# A nanobody against a DUF4174 domain-containing protein

The target is a DUF4174 domain-containing protein from unclassified Theionarchaea.

Target sequence, possibly a single domain: MLALLVCALMMTSGLERSFFLEDDHPVCLVVVPDDASFSDLLTATQIAQEIVDLAGNGCPFSLIRFAGEISRQDTAEYNLILLGETGLELKGKSVKVAEGLYLLEDFFGTERDVLVVEDPQSLIEMLQDL

Starting nanobody, numbered sequentially along the chain: QVQLQESGGGLVQPGGSLRLSCAASGSIFSINEIGWYRQVPGKERELVATIERSGKTYFADSARGRFTISRGNAKNTVYLQMNNLKPEDTAVYYCWSLSLRYGLSDTWGQGTQVTVSS

Predicted structure:
Amino acid sequence: MLALLVCALMMTSGLERSFFLEDDHPVCLVVVPDDASFSDLLTATQIAQEIVDLAGNGCPFSLIRFAGEISRQDTAEYNLILLGETGLELKGKSVKVAEGLYLLEDFFGTERDVLVVEDPQSLIEMLQDL
Amino acid sequence: QVQLQESGGGLVQPGGSLRLSCAASGSIFSINEIGWYRQVPGKERELVATIERSGKTYFADSARGRFTISRGNAKNTVYLQMNNLKPEDTAVYYCWSLSLRYGLSDTWGQGTQVTVSS
Repeated sequence: MLALLVCALMMTSGLERSFFLEDDHPVCLVVVPDDASFSDLLTATQIAQEIVDLAGNGCPFSLIRFAGEISRQDTAEYNLILLGETGLELKGKSVKVAEGLYLLEDFFGTERDVLVVEDPQSLIEMLQDL
Repeated sequence: QVQLQESGGGLVQPGGSLRLSCAASGSIFSINEIGWYRQVPGKERELVATIERSGKTYFADSARGRFTISRGNAKNTVYLQMNNLKPEDTAVYYCWSLSLRYGLSDTWGQGTQVTVSS
């Protein structure tokens, strides 16, 4: 009974290692507003560093994009982590997966997801626990 | 929300040329990528050409070498120049855009018919 309940809960989790990495290579981008504040950039760097640490290699700046730099190809190749004001309008269409974290599965029809981040600290802590 | 309006479709002889226009509402810096898809009845829409905010362009193999995509001087209009048109280019051409600023969405125009008739 308990094992089945734990498996069911784990199967409904929207944020696992596979959201961030495939074979220890990042498959996500940290997206900041085009007019990102210093706070937005610091937060983006902190999250990107946690992902690089999880991968065991890489440069965090390689994962960070301004919203206006995102292309059609990016939406097919990467899960997107939307920071600051970039994704907040999407909360109503999303599923809450943790405090201040909202997931849109397969949002562009490419089998890639979009994570809307209202509370970046929740994401940082989640990444540290992975 | 971005709104898109196409114009410039019509009838043309094989080997002819046609220029499609798409007028986008909103700032050009709020649009990540804009361009054209086309659809033949009974088939899925297919990419023809797009241009990113940076100016980088993408072309389907069927369009490469014959079509060019550009922005107008005011940067709220995108043009598809179609040269050496063939009967297989007959389709409804849709303007398409991607914008993260307006709720992370893609947007489609109403479509304009291009008919290449021998």

All structures and outcomes here are predicted rather than measured, and real binding may differ.

## CDR1 and CDR3 at the target surface

The first mutant, Glu33Gln + Gly103Val, has lower predicted affinity than the starting nanobody, which remains the current lead. Glu33 in CDR1 forms a salt bridge with target Arg72 and a hydrogen bond to its backbone, while Gly103 in CDR3 only grazes target Glu89 and Leu90. The mutant cannot be placed reliably on the target. Losing the charge is a plausible cause, but the valine may contribute.

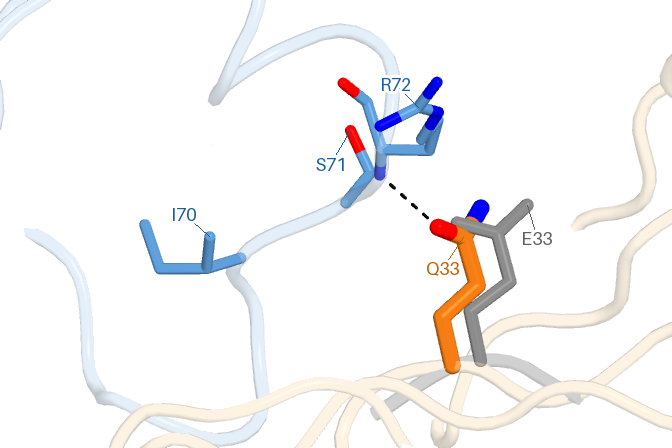
Glu33Gln near target Ile70, Ser71 and Arg72, with the old side chain gray, the new one orange and target residues blue. These views use one predicted model apiece and draw its polar contacts as dashes; the text counts only contacts that most of the models share.

With Leu100Pro + Asp106His, both in CDR3, predicted affinity increases sharply, and this mutant becomes the current lead. Asp106 has no steady partner, whereas His106 hydrogen-bonds to the backbone of target Phe107 and lies against Phe107 and Phe108. Leu100 touches target Ala67 and Ile70; the proline touches Ala67 and Gly68 and may stiffen the loop.

The neighbors adjust too. Binder Leu98 picks up target Ile70, binder Leu104 trades target Leu90 and Phe107 for Ile70 and Leu82, and binder Arg53 loses its salt bridge to target Asp34. The histidine's new contacts are an attractive explanation, but the two replacements cannot be credited separately.

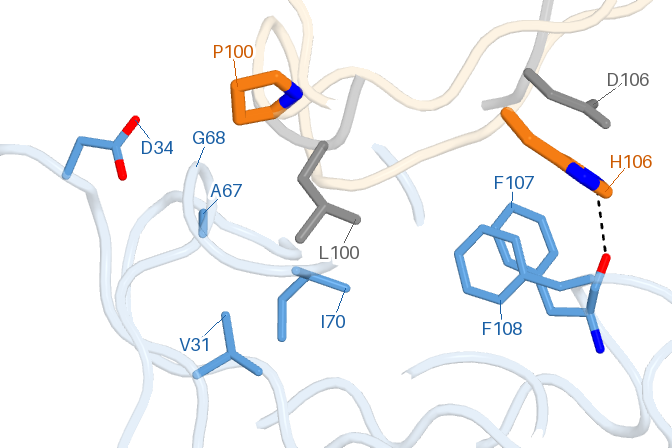
Leu100Pro + Asp106His, with target residues including Ala67, Gly68, Ile70, Phe107 and Phe108.

## The hydrophobic patch around target Ile70

Leu104Trp in CDR3 underperforms the current lead in silico by a wide margin. The leucine rests against target Ile70 and Leu82, with a main-chain hydrogen bond to target Thr86. With tryptophan, no dependable binding mode emerges, which suggests that the indole is too bulky for this aliphatic patch.

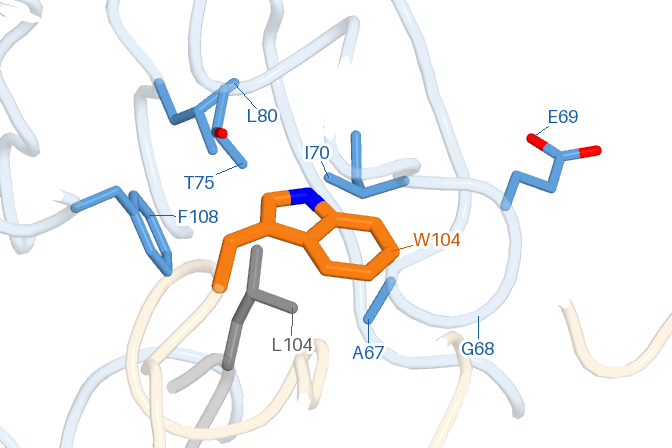
Leu104Trp overlaid on the current lead's pose, near target Ala67, Ile70, Leu80 and Phe108.

Predicted affinity is much lower for Leu98Val, also in CDR3. Leu98 spans target Ile70, Ser71 and Phe108, and the mutant's position on the target is uncertain. Valine is still hydrophobic, but being shorter and branched close to the backbone, it probably cannot cover the same surface.

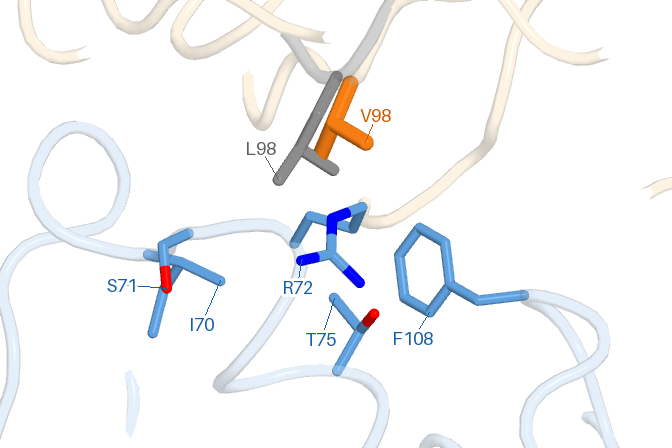
Leu98Val overlaid on the current lead's pose, near target Ile70, Ser71 and Phe108.

The CDR3 pair Leu98Gln + Tyr102Trp decreases predicted affinity steeply. Glutamine brings a polar amide to where leucine meets target Ile70 and Phe108, and tryptophan enlarges a residue that only brushes target Glu89. No convincing complex is predicted. Burying the amide could be costly, although the tryptophan may share the blame.

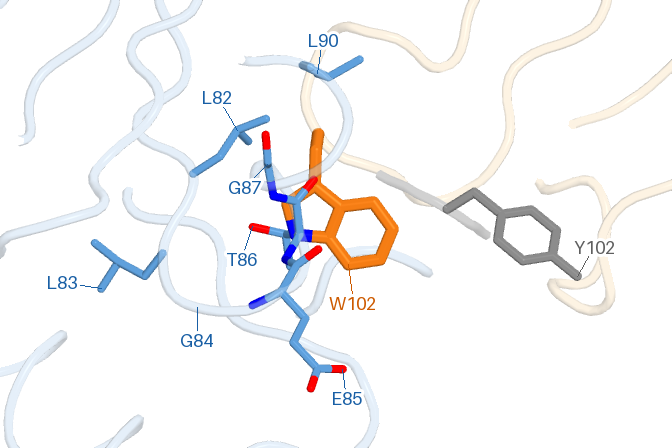
Tyr102Trp overlaid on the current lead's pose, near target Leu82 through Gly87 and Leu90.

## CDR1 and target Arg72

Glu33Asp gives far lower predicted affinity. In the current lead, the glutamate lies along target Arg72, pairing with its charge and hydrogen-bonding to its backbone. Aspartate keeps the charge but is one methylene shorter, and the mutant finds no well-defined placement. Reach seems to matter here.

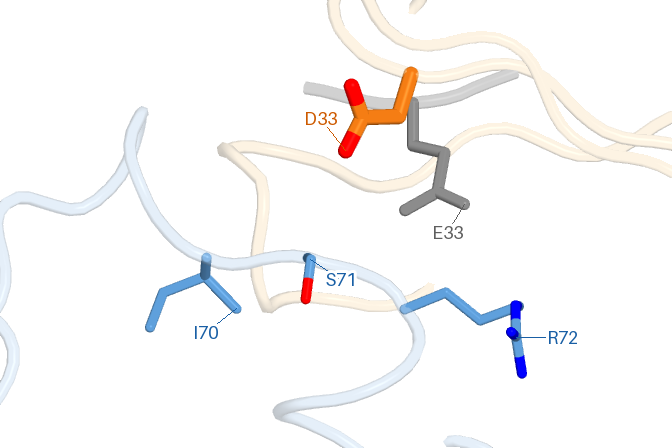
Glu33Asp overlaid on the current lead's pose, beside target Ile70, Ser71 and Arg72.

At the same position, Glu33His strongly underperforms in silico. A mostly neutral ring replaces the carboxylate facing target Arg72, and again the complex is too uncertain to read. Together with the glutamine and aspartate mutants, this suggests that the site needs both glutamate's charge and its length.

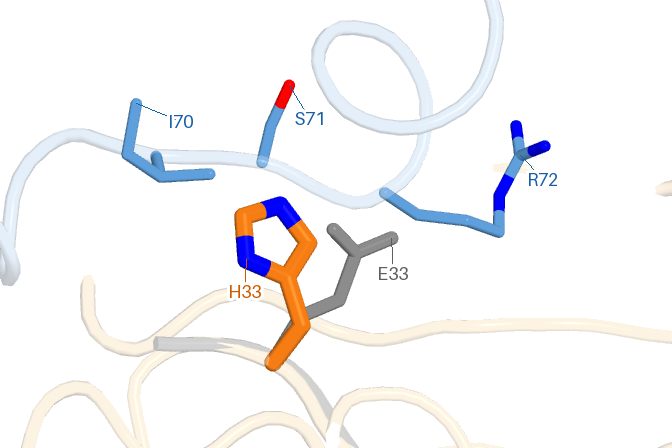
Glu33His overlaid on the current lead's pose, beside target Ile70, Ser71 and Arg72.

## The CDR3 tip and the target backbone

Tyr102Gly increases predicted affinity and is carried forward in the current lead. Like the tyrosine, the glycine only skims target Glu89. Binder Pro100 and His106 actually lose their packing against target Gly68 and Phe107, respectively, so the contacts do not explain the gain. Glycine may let the CDR3 tip turn more easily.

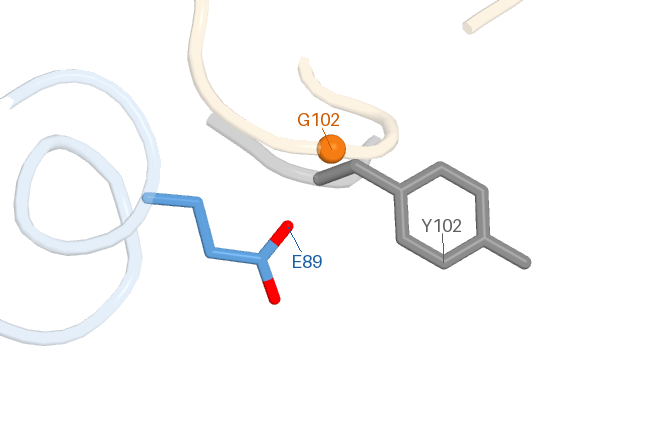
Tyr102Gly beside target Glu89.

For Asn32Ser + Ser105Ala, predicted affinity is much lower. Asn32 in CDR1 hydrogen-bonds to the backbone of target Ala67 and Ile70 and sits against Gly68, while Ser105 in CDR3 touches target Phe107. The mutant has no trustworthy bound arrangement. Serine may be too short to bridge those backbone groups, though the hydroxyl removed at position 105 could also matter.

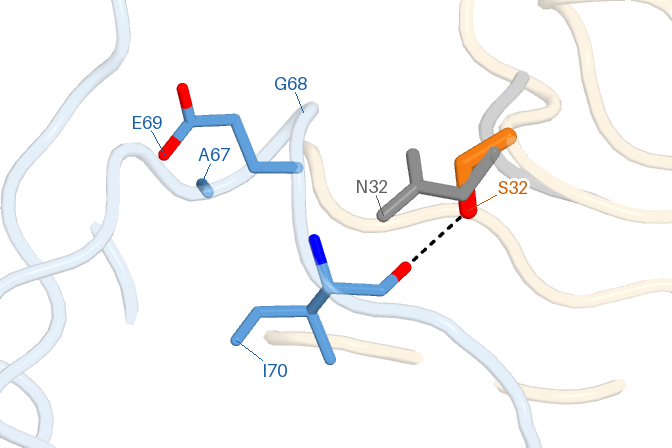
Asn32Ser beside target Ala67, Gly68, Glu69 and Ile70.

Arg101Glu outperforms the current lead in silico and takes its place. Neither side chain makes steady contact with the target, but the surrounding CDR3 shifts. The backbones of binder Gly102 and Leu104 gain hydrogen bonds to target Lys91, and Leu104 reaches target Phe108 while giving up its bond to Thr86. Binder Ser105 leaves target Phe107. The effect looks indirect: reversing the charge perhaps makes the loop a better neighbor for the positive lysine.

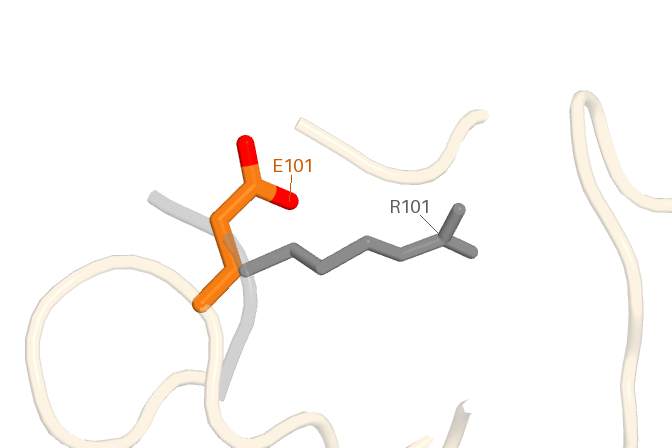
Arg101Glu, with no target residue close enough to be drawn.

## Around target Phe108 and Ala67

His106Trp in CDR3 decreases predicted affinity greatly. Tryptophan keeps contact with target Phe108 but loses both the packing and the backbone hydrogen bond at Phe107. Binder Leu98 parts from Phe108, and the loop's bonds to target Lys91 give way to the earlier one with Thr86. The compact histidine apparently positions a hydrogen-bonding nitrogen in a way the larger ring cannot.

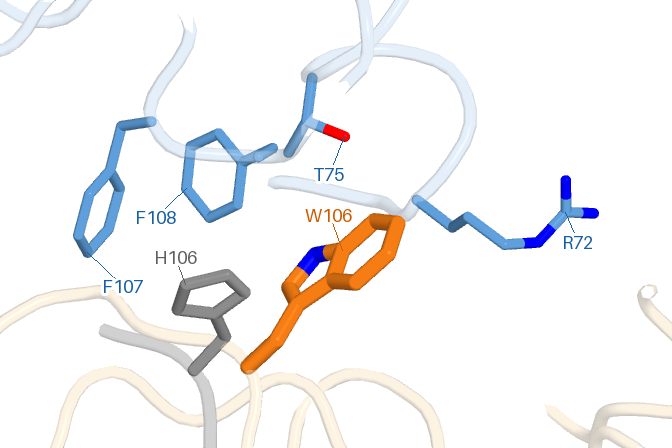
His106Trp with target Arg72, Thr75, Phe107 and Phe108.

With Asn32Ile + Tyr58Trp, predicted affinity is far lower. Isoleucine still touches target Gly68, but its side chain cannot hydrogen-bond to the Ala67 and Ile70 backbone. In CDR2, tryptophan lies against target Arg72, as the tyrosine does.

The nanobody shifts as well: its Glu33 loses the bond to the Arg72 backbone, its Glu52 gains one, and its Leu47 and Trp96 leave that arginine. New contacts with target Phe108 and Thr86 evidently do not compensate. Both mutants lacking Asn32 fare poorly, which points to its amide, though neither isolates it.

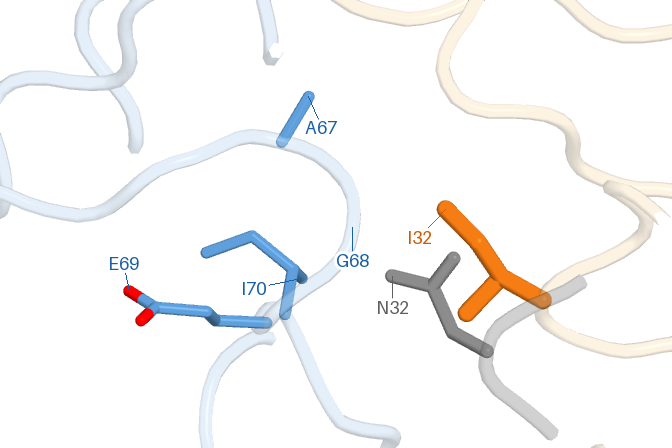
Asn32Ile beside target Ala67, Gly68, Glu69 and Ile70.

Leu104Phe underperforms heavily in silico. The ring keeps leucine's contacts with target Ile70, Leu82 and Phe108 and adds Ala67 and Thr86. However, CDR3 loses its hydrogen bonds to target Lys91 and Phe107, and binder Tyr58 leaves target Arg72. As with tryptophan here, the extra bulk seems to disturb the surrounding fit, so touching more of the target need not help.

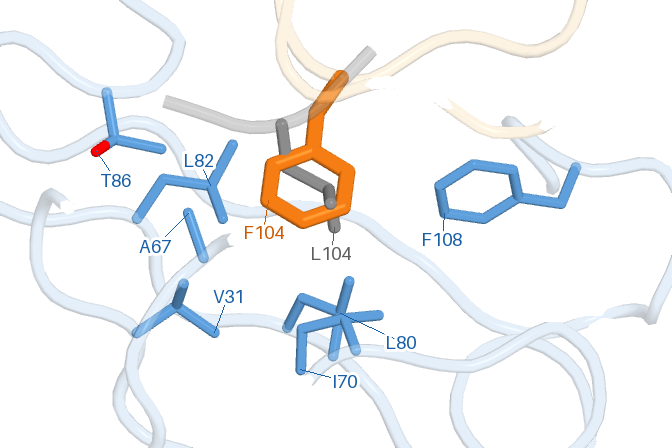
Leu104Phe among target residues including Ala67, Ile70, Leu82, Thr86 and Phe108.

The CDR3 pair Gly103Ile + His106Phe brings a large decrease in predicted affinity. Where glycine makes only glancing contact, isoleucine settles against target Leu82, Gly84, Glu85 and Thr86, yet the loop's bonds to target Lys91 disappear. Phenylalanine retains only target Phe108 and has no nitrogen in its ring to bond with the Phe107 backbone. That echoes His106Trp, although either replacement could be responsible.

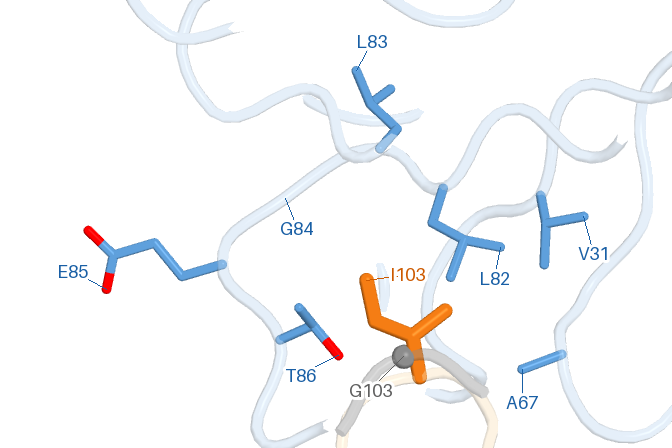
Gly103Ile with target Val31, Ala67 and Leu82 through Thr86.

## CDR2 and CDR3 along target Gly68 to Thr75

Predicted affinity is much lower with Arg53Ser in CDR2. The arginine only grazes target Gly68, and serine has no stable partner, so direct contacts hardly explain the size of the loss. The CDR3 backbone also loses its bonds to target Lys91, hinting at an indirect effect on how the nanobody sits.

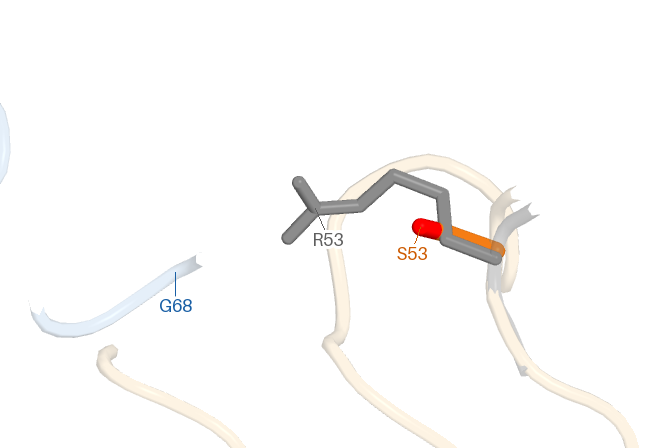
Arg53Ser beside target Gly68.

Leu98Ile + Gly102Ala markedly underperforms the current lead in silico. Leu98 touches target Ile70, Ser71, Thr75 and Phe108, whereas isoleucine meets only Ser71 and Arg72. Ala102 lacks glycine's backbone bond to target Lys91 and merely brushes Thr86, Glu89 and Leu90, while binder Tyr58 leaves target Arg72. As with valine, branching near the backbone may suit position 98 poorly, but the alanine's share is unresolved.

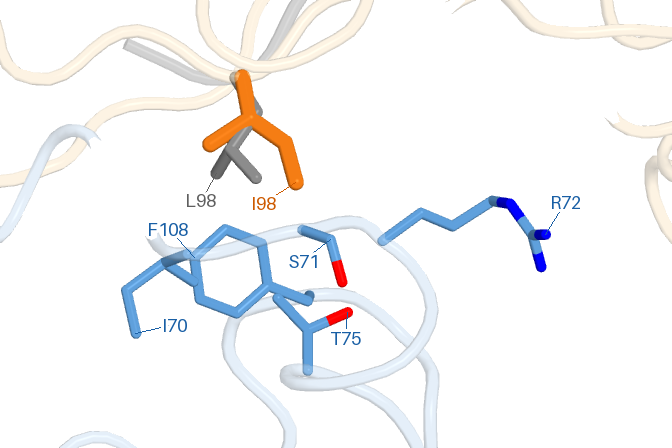
Leu98Ile with target Ile70, Ser71, Arg72, Thr75 and Phe108.

## The whole interface

The best design overall is Leu100Pro + Arg101Glu + Tyr102Gly + Asp106His, with every replacement in CDR3. Its interface is modelled with confidence, and its predicted affinity is far higher than the starting nanobody's.

Final sequence: QVQLQESGGGLVQPGGSLRLSCAASGSIFSINEIGWYRQVPGKERELVATIERSGKTYFADSARGRFTISRGNAKNTVYLQMNNLKPEDTAVYYCWSLSPEGGLSHTWGQGTQVTVSS

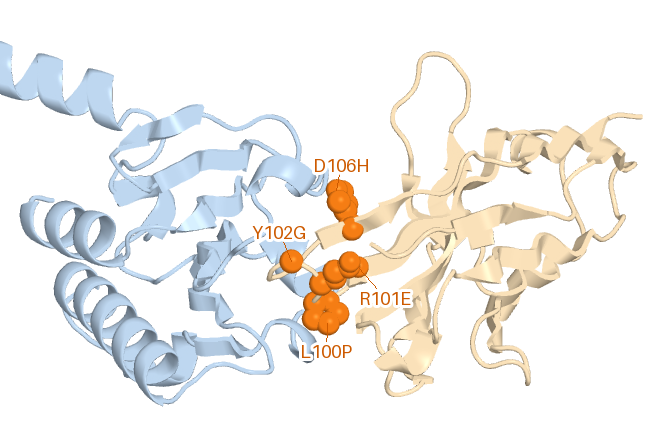
The final complex, with the target pale blue, the binder pale orange and side chains that differ from the start as orange spheres.

The predictions favor a binder that combines well-placed polar groups with a snug aliphatic fit. Target Arg72 is best met by glutamate at binder position 33, with binder Leu47, Tyr58 and Trp96 around the arginine. The target's exposed backbone appears to suit asparagine at binder position 32 and histidine at 106. Leucines at 98 and 104 cover the patch formed by target Ile70, Leu82 and Phe108.

At the CDR3 tip, the favored design has Pro100, Glu101 and glycines at 102 and 103, with its backbone bonded to target Lys91. Binder Arg53 is worth keeping despite its slight contact. The predictions argue against shortening or neutralizing Glu33, using beta-branched residues at 98, and putting phenylalanine or tryptophan at 104 or 106, where extra hydrophobic bulk tends to come at the cost of hydrogen bonds.